# A helical minibinder against a bacterial DinB-like protein

The binder covers a surface of neighboring helices on a bacterial DinB-like domain-containing protein. Arginines, a lysine, a histidine and a tryptophan lie there alongside small and acidic residues. The structures and outcomes described here all come from computation, and none has been measured.

Target sequence: MTTADELIADYRRNTWIIREQNKGLTHTQALTQPPYNINCMNWVLGHILASRDDVLAMVGADPLFGSRAGPYTRESEPITEDGPGVVSLDDLIDLVGKSQHALAAALSASGNALTEQIEDEETLAQQIRFLLWHDTYHTGQTDLLRQMSGMNDAIIT

Starting binder, 93 residues: SLTLVEKFEQEFGDGNVDLDAIEEFILAVEDQIEIGGPEVEDAEEVAEEVEEAIEAAEESGASPSDVQSAKDALAFLASMVDEYKEEIAEEAQ

In silico complex, binder last:
């Protein structure tokens, strides 16, 4: 059974990794386009925030990233340079930290709603766990994206 | 090297409390707890200092939404400190 405490702990771990992997990076470095068909660090962080807003909505909380999520959706164009709607790296990192606290508060307040069975044998917590897997996948990308920006170090081992 | 309480005093000891700076400080403390860095008593004491600073900002007219964001951050820090205390006690057994 997936619990609020388990979800909260995993979001905390991902947030810590994200914060570590972005130490010493500049906004310009976070826009470095990989040589592969993948997105830059800036997009990945905004995409995490957009998905964390979806989790907040599922548990009845207000979005944190809000209308800034537009350039960061699954269907968005790649972010290849600075421009209108591109959020600064400093703001993205600040919001990732704040989103972890907002998720913890909202998940803790949800009580039985998380573990009550909804239609088709799934709980709300199990649906959120799928989005946590998405968050973790993108958290894992930050290691390679950091190194591609020119920070050739092993922060997370 | 400075304790968490000493770092708090260095940054906030002049009494000018910026809630965004407080929340970043909370995140830095959480990062240190993640790697087992601070003494439990140091983490407990700094959480009390942060609480007092949030209360002072609230009394000084900080926006309700900014205060709530900081309180959410403090509540999470408090739960991490409790968990950390349990982990340290278990290691001593």

The binder meets the target with its helices 2 and 4. Every replacement is made in the binder, and each variant is built from and compared with the incumbent, the best design so far.

## The surface around target Lys98 and His101

The first variant changes glutamate 23 to lysine, alanine 28 to glutamate, serine 69 to glutamate and phenylalanine 76 to glutamate. Glu23 and Ser69 graze target Lys98, Ala28 grazes target Arg19, and Phe76 lies against target Ile8, Arg12, Gln100, His101 and Ala104. The combination is computed to be strongly unfavorable, with no reliable binding mode. Putting a charge in place of the well-packed ring is one plausible cause.

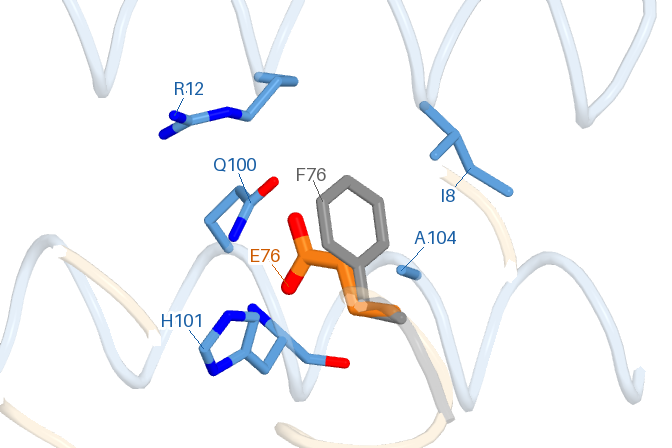
Phenylalanine 76 to glutamate, overlaid near target Ile8, Arg12, Gln100, His101 and Ala104, with the old side chain gray, the new one orange and target residues blue. Dashes in these pictures mark polar contacts in a single prediction; the text follows the consensus of the predictions, so the two can differ.

Serine 69 to leucine, on its own, alters the helix 4 residue that brushes target Lys98. This is predicted to be helpful, and the variant becomes the incumbent. Leu69 rests against target Leu64 and Lys98, probably gaining from nonpolar contact with the leucine and the lysine's hydrocarbon stem. Binder Glu23 also pairs with Lys98, although salt bridges to target Arg13 and Arg19 are lost elsewhere.

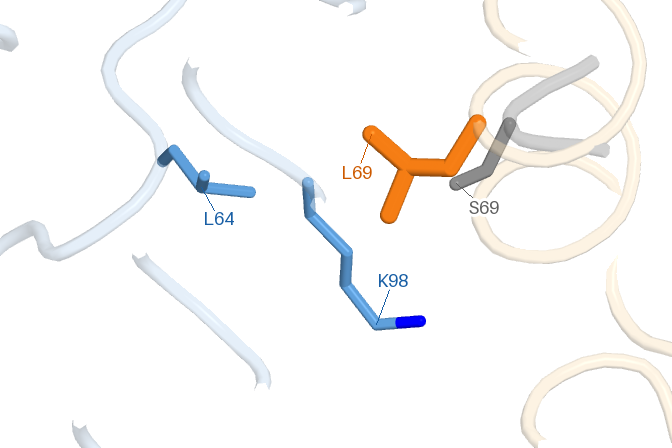
Serine 69 to leucine, with target Leu64 and Lys98.

Glutamate 23 to aspartate comes with leucine 69 to alanine and aspartate 72 to alanine. Besides the contacts of Glu23 and Leu69 just described, this involves Asp72, which sits against target His101 and Ala105. The prediction is that the set is very harmful. The binder adopts another pose, in which Asp23 pairs with target Arg12 and hydrogen-bonds to His101, while both alanines make only glancing contact. The shorter side chains may no longer hold the earlier arrangement.

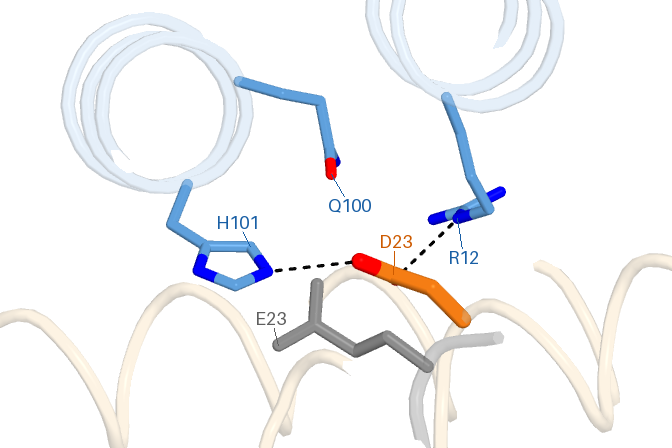
Glutamate 23 to aspartate, overlaid near target Arg12, Gln100 and His101.

Another variant takes glutamate 23 to arginine, glutamate 24 to serine and aspartate 31 to asparagine. These acids form salt bridges with target Lys98, Arg19 and Arg12, respectively. Together the replacements are computed to be highly unfavorable, and no convincing complex emerges. Helix 2 probably needs some negative charge to face these basic residues.

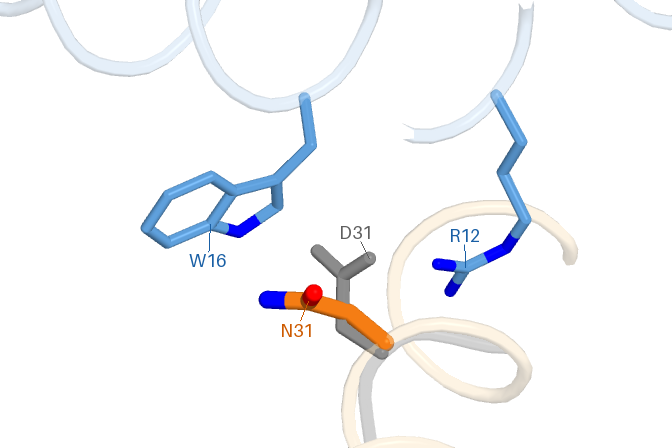
Aspartate 31 to asparagine, overlaid near target Arg12 and Trp16.

Glutamate 23 to leucine is combined with alanine 28 to aspartate and phenylalanine 76 to valine. Glu23 pairs with target Lys98, Ala28 has no consistent partner, and Phe76 covers target Ile8, Arg12, His101 and Ala104. The result is computed to be favorable, and all three are carried forward. Leu23 lies against Lys98 and His101, with a backbone hydrogen bond to the histidine. Asp28 forms a salt bridge with Arg19, and Val76 settles on Ala104 and Ala105. Binder Ile26 now reaches His101, while Glu30 moves from His101 toward Arg12. Nonpolar cover for the histidine and a new charge pair may both contribute, but their shares cannot be separated.

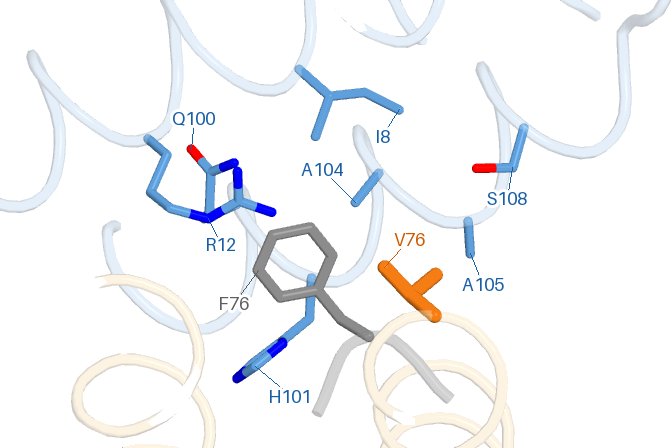
Phenylalanine 76 to valine, with target residues including Ile8, Arg12, His101, Ala104 and Ala105.

## Helix 2 along target Arg12, Trp16 and Arg19

Glutamate 34 to methionine replaces an acid that pairs with target Arg12. It is predicted to be harmless but no real gain, so the incumbent stays. Met34 spreads over target Arg12, Arg13 and Trp16, and binder Asp31 picks up salt bridges to Arg12 and Arg19. These gains may be offset by the lost charge pair and by binder Leu23 leaving target Lys98.

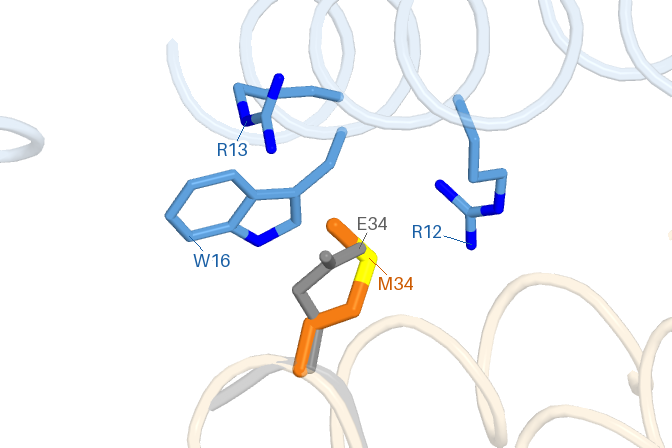
Glutamate 34 to methionine, overlaid near target Arg12, Arg13 and Trp16.

Glutamate 24 to alanine, isoleucine 26 to tyrosine, aspartate 28 to glutamate and leucine 69 to arginine are tried together. On the target, Glu24 is near the like-charged Asp94, Ile26 touches His101, Asp28 pairs with Arg19, and Leu69 contacts Lys98, His101 and Ala102. This variant is computed to be strongly unfavorable and has no dependable pose. An arginine beside Lys98 and a bulky ring beside His101 could each outweigh any relief of repulsion.

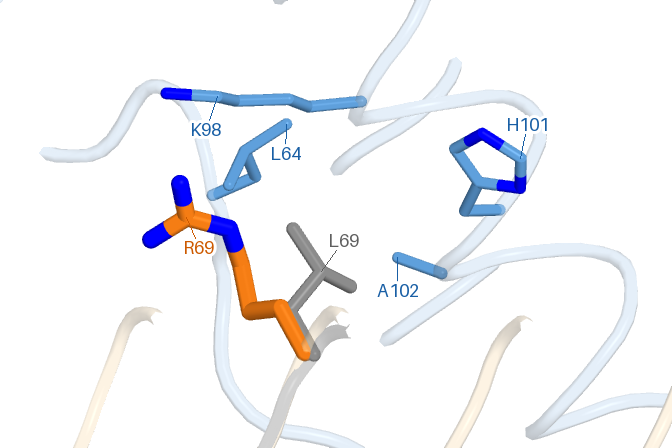
Leucine 69 to arginine, overlaid near target Leu64, Lys98, His101 and Ala102.

Leucine 23 to histidine accompanies leucine 27 to glutamate and glutamate 83 to arginine. Leu23 lies on target Lys98 and His101, Leu27 nestles among target Arg19, Gly97, Gln100 and His101, and Glu83 is near target Asp5. The set is predicted to be very harmful, leaving the binder's placement uncertain. Making both leucines polar probably weakens the middle of the interface.

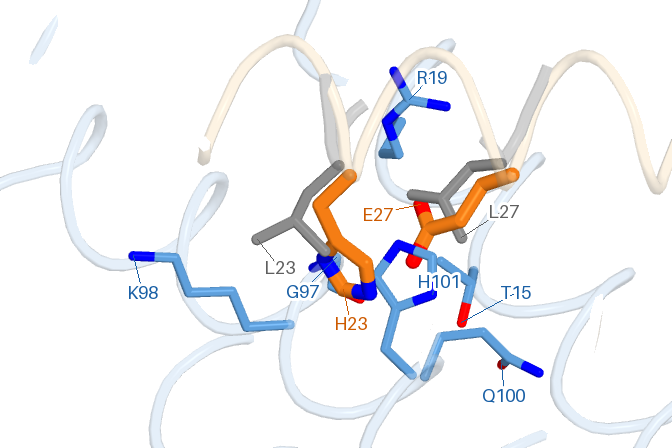
Leucine 27 to glutamate and leucine 23 to histidine, overlaid near target Arg19, Gly97, Lys98, Gln100 and His101.

Leucine 27 to phenylalanine changes only the residue seated among target Arg19, Gly97, Gln100 and His101. This too is computed to be highly unfavorable, with no well-defined complex. Both side chains are nonpolar, so shape is the likely issue: the space over Gly97 may fit a leucine but not a rigid ring.

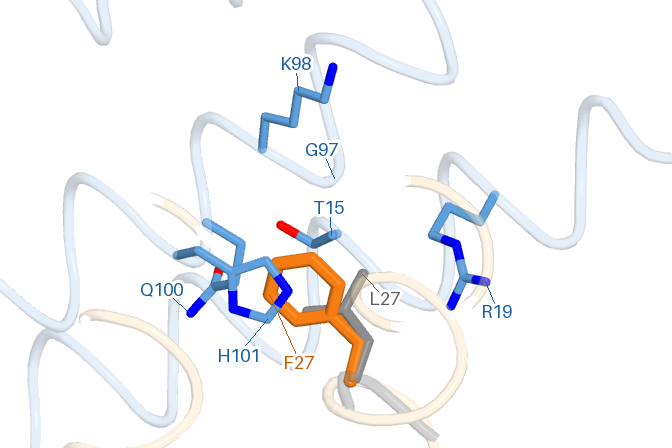
Leucine 27 to phenylalanine, overlaid near target Thr15, Arg19, Gly97, Gln100 and His101.

Isoleucine 35 to serine alters a helix 2 residue with no lasting target contact in the incumbent. The effect is computed to be neutral, and the replacement is not kept. Ser35 also stays clear of the target, which presumably explains the indifference.

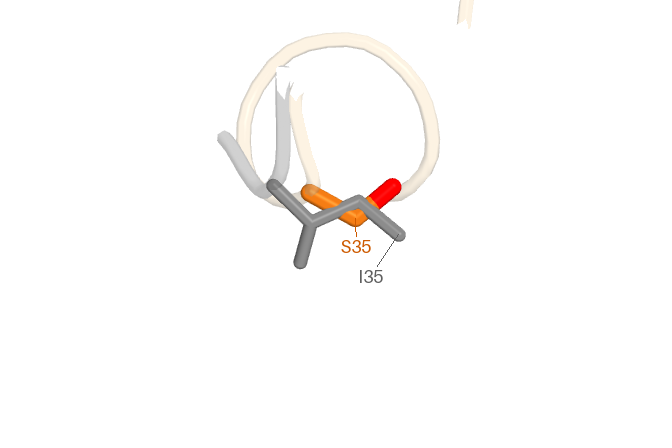
Isoleucine 35 to serine, with no target residue near enough to draw.

## Where helices 2 and 4 meet the target together

Aspartate 28 to glutamate, leucine 69 to aspartate and methionine 80 to tyrosine make up the next variant. On the target, Asp28 pairs with Arg19, Leu69 covers Lys98, His101 and Ala102, and Met80 touches Arg12. The replacements are predicted to be very harmful. Tyr80 keeps the Arg12 contact, but Glu28 only skims Arg19, Asp69 has no steady partner, and binder Leu23 comes away from His101. New contacts elsewhere apparently cannot make up for these losses.

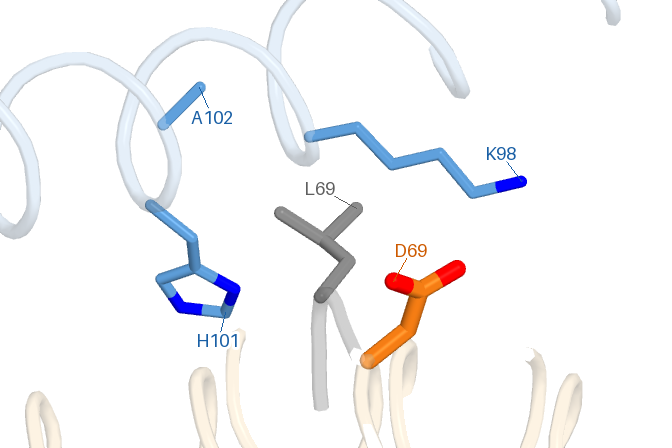
Leucine 69 to aspartate, with target Lys98, His101 and Ala102.

Leucine 23 to glutamate is joined by glutamate 30 to alanine and glutamate 83 to glutamine. Leu23 contacts target Lys98 and His101, Glu30 forms a salt bridge with target Arg12, and Glu83 lies near target Asp5. The outcome is computed to be strongly unfavorable, without a trustworthy pose. Earlier incumbents accommodate Glu23, so the cause may be the lost Arg12 bridge or a dependence on Leu23 in this newer arrangement.

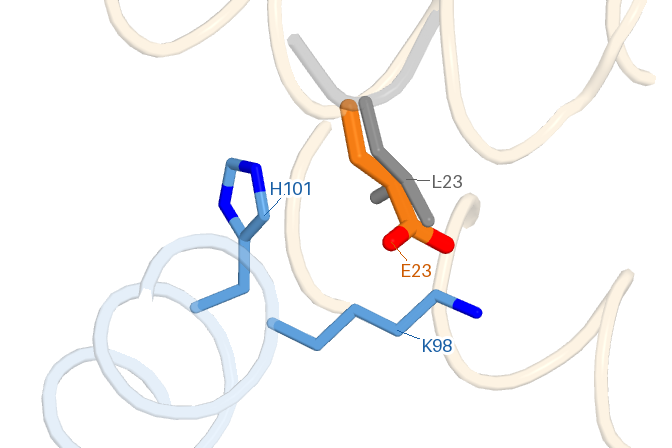
Leucine 23 to glutamate, overlaid near target Lys98 and His101.

A further variant changes leucine 23 to glutamine, leucine 69 to serine, valine 76 to glutamate and isoleucine 88 to lysine. Both leucines touch target Lys98 and His101, Val76 sits on target Ala104 and Ala105, and Ile88 has no regular contact. The combination is predicted to be severely harmful, and no clear binding mode remains. The simultaneous loss of so much nonpolar packing is the likeliest reason.

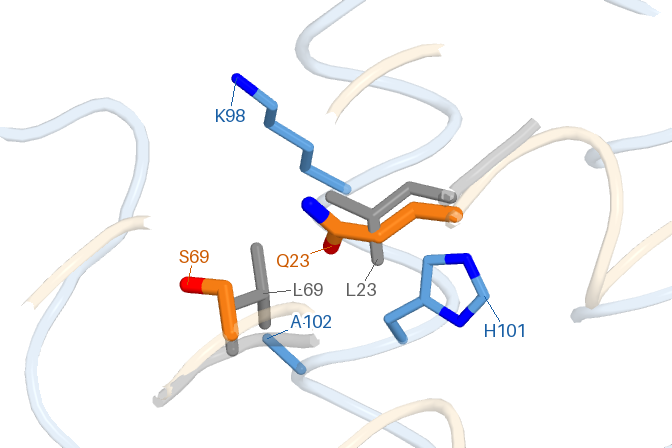
Leucine 69 to serine and leucine 23 to glutamine, overlaid near target Lys98, His101 and Ala102.

Leucine 23 to phenylalanine is a lone replacement at the contact with target Lys98 and His101. It is computed to be highly unfavorable. The binder shifts to a different pose, where Phe23 merely brushes target Arg12. The ring probably cannot fit where the leucine lets the backbone approach His101.

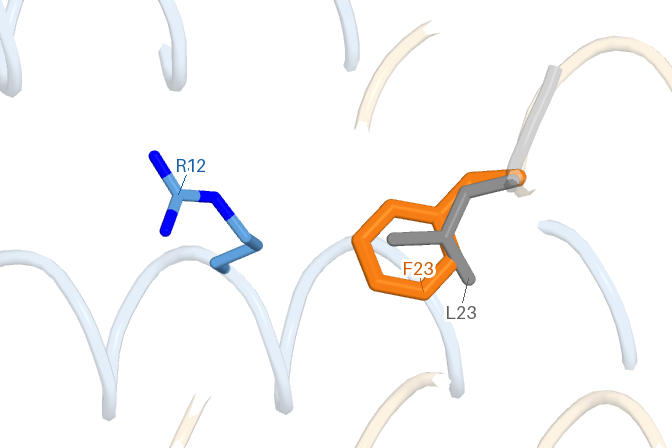
Leucine 23 to phenylalanine, overlaid near target Arg12.

## The end of helix 2 and target Trp16

Glutamate 34 to methionine and isoleucine 35 to serine return, now with valine 40 to proline and aspartate 72 to serine. Glu34 pairs with target Arg12, Asp72 touches target Ala105, and neither Ile35 nor Val40 has a steady partner. This set is predicted to be helpful and gives the new incumbent. Met34 lies across target Arg12, Arg13 and Trp16, and Ser35 hydrogen-bonds to Trp16. Ser72 retains Ala105, while Pro40, in helix 3, stays off the target. Binder Asp31 bridges Arg12 and Arg19, and the backbone of Leu27 hydrogen-bonds to Arg12, as binder Asp20 and Leu23 let go of Lys98. Since Met34 and Ser35 are each neutral alone, the gain may come from their pairing, from the other two replacements, or from both.

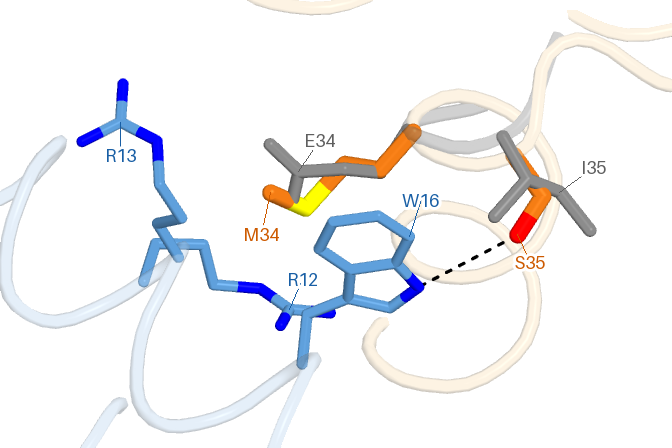
Glutamate 34 to methionine and isoleucine 35 to serine, overlaid near target Arg12, Arg13 and Trp16.

Methionine 34 to isoleucine, serine 35 to tyrosine and alanine 73 to leucine come next. Met34 and Ser35 both engage target Trp16, and Ala73 sits against target His101. The variant is computed to be strongly unfavorable, with no credible pose. Branched or larger side chains may crowd these close contacts.

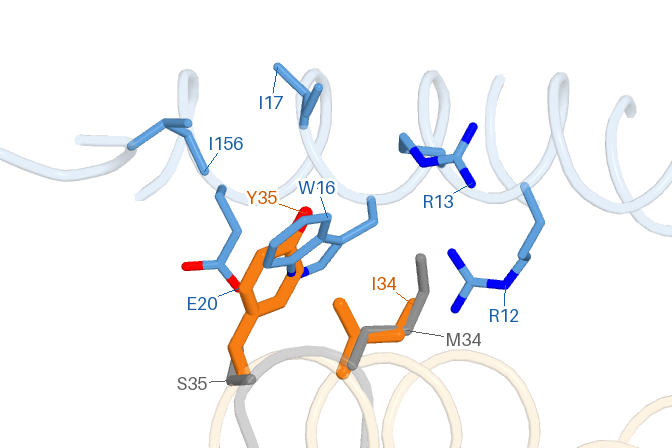
Methionine 34 to isoleucine and serine 35 to tyrosine, overlaid near target residues including Arg12, Arg13, Trp16 and Glu20.

Aspartate 31 to asparagine is combined with serine 35 to isoleucine, serine 72 to glycine and valine 76 to isoleucine. On the target, Asp31 bridges Arg12 and Arg19 and touches Trp16, Ser35 hydrogen-bonds to Trp16, Ser72 contacts Ala105, and Val76 now only grazes Ala104. The replacements are predicted to be harmful, and the incumbent stands. Asn31 keeps Trp16 but loses the salt bridges, Ile35 and Gly72 have no stable contacts, and Met34 slips off Arg13 and Trp16. Ile76 packs against Ala104 and Ala105, seemingly too little to compensate.

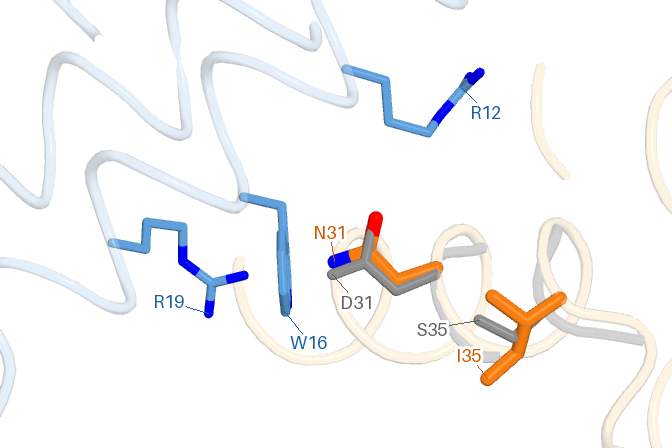
Aspartate 31 to asparagine and serine 35 to isoleucine, overlaid near target Arg12, Trp16 and Arg19.

## What the target asks of a binder

The best design overall carries Leu23, Asp28, Met34, Ser35, Pro40, Leu69, Ser72 and Val76. It is computed to be far more favorable than the start, and its interface is predicted with confidence.

Final binder: SLTLVEKFEQEFGDGNVDLDAILEFILDVEDQIMSGGPEPEDAEEVAEEVEEAIEAAEESGASPSDVQLAKSALAVLASMVDEYKEEIAEEAQ

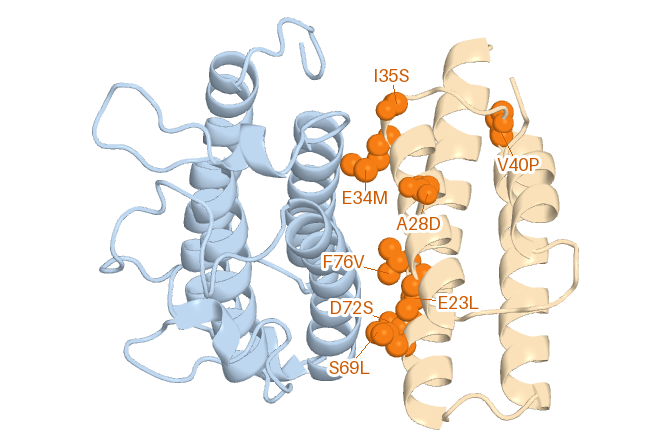
The final complex, with the target pale blue, the binder pale orange and side chains that differ from the start as orange spheres.

The predictions favor aliphatic side chains around target His101, supplied by binder Leu23, Ile26, Leu27, Leu69 and the small Ala73. Leucine at 69 is the one gain traced to a single replacement. They also favor acids at binder positions 24, 28, 30 and 31, facing target Arg12 and Arg19. At target Trp16, a flexible Met34 and a small, hydrogen-bonding Ser35 are favored as part of a larger set of changes.

The clearest thing to avoid is phenylalanine at binder position 23 or 27, since each is predicted to be very harmful alone. Combined replacements also argue, less directly, against polar or charged residues in place of the interface leucines, glutamate at 76, added bulk at 35 or 73, and removal of the acids that meet the target's arginines.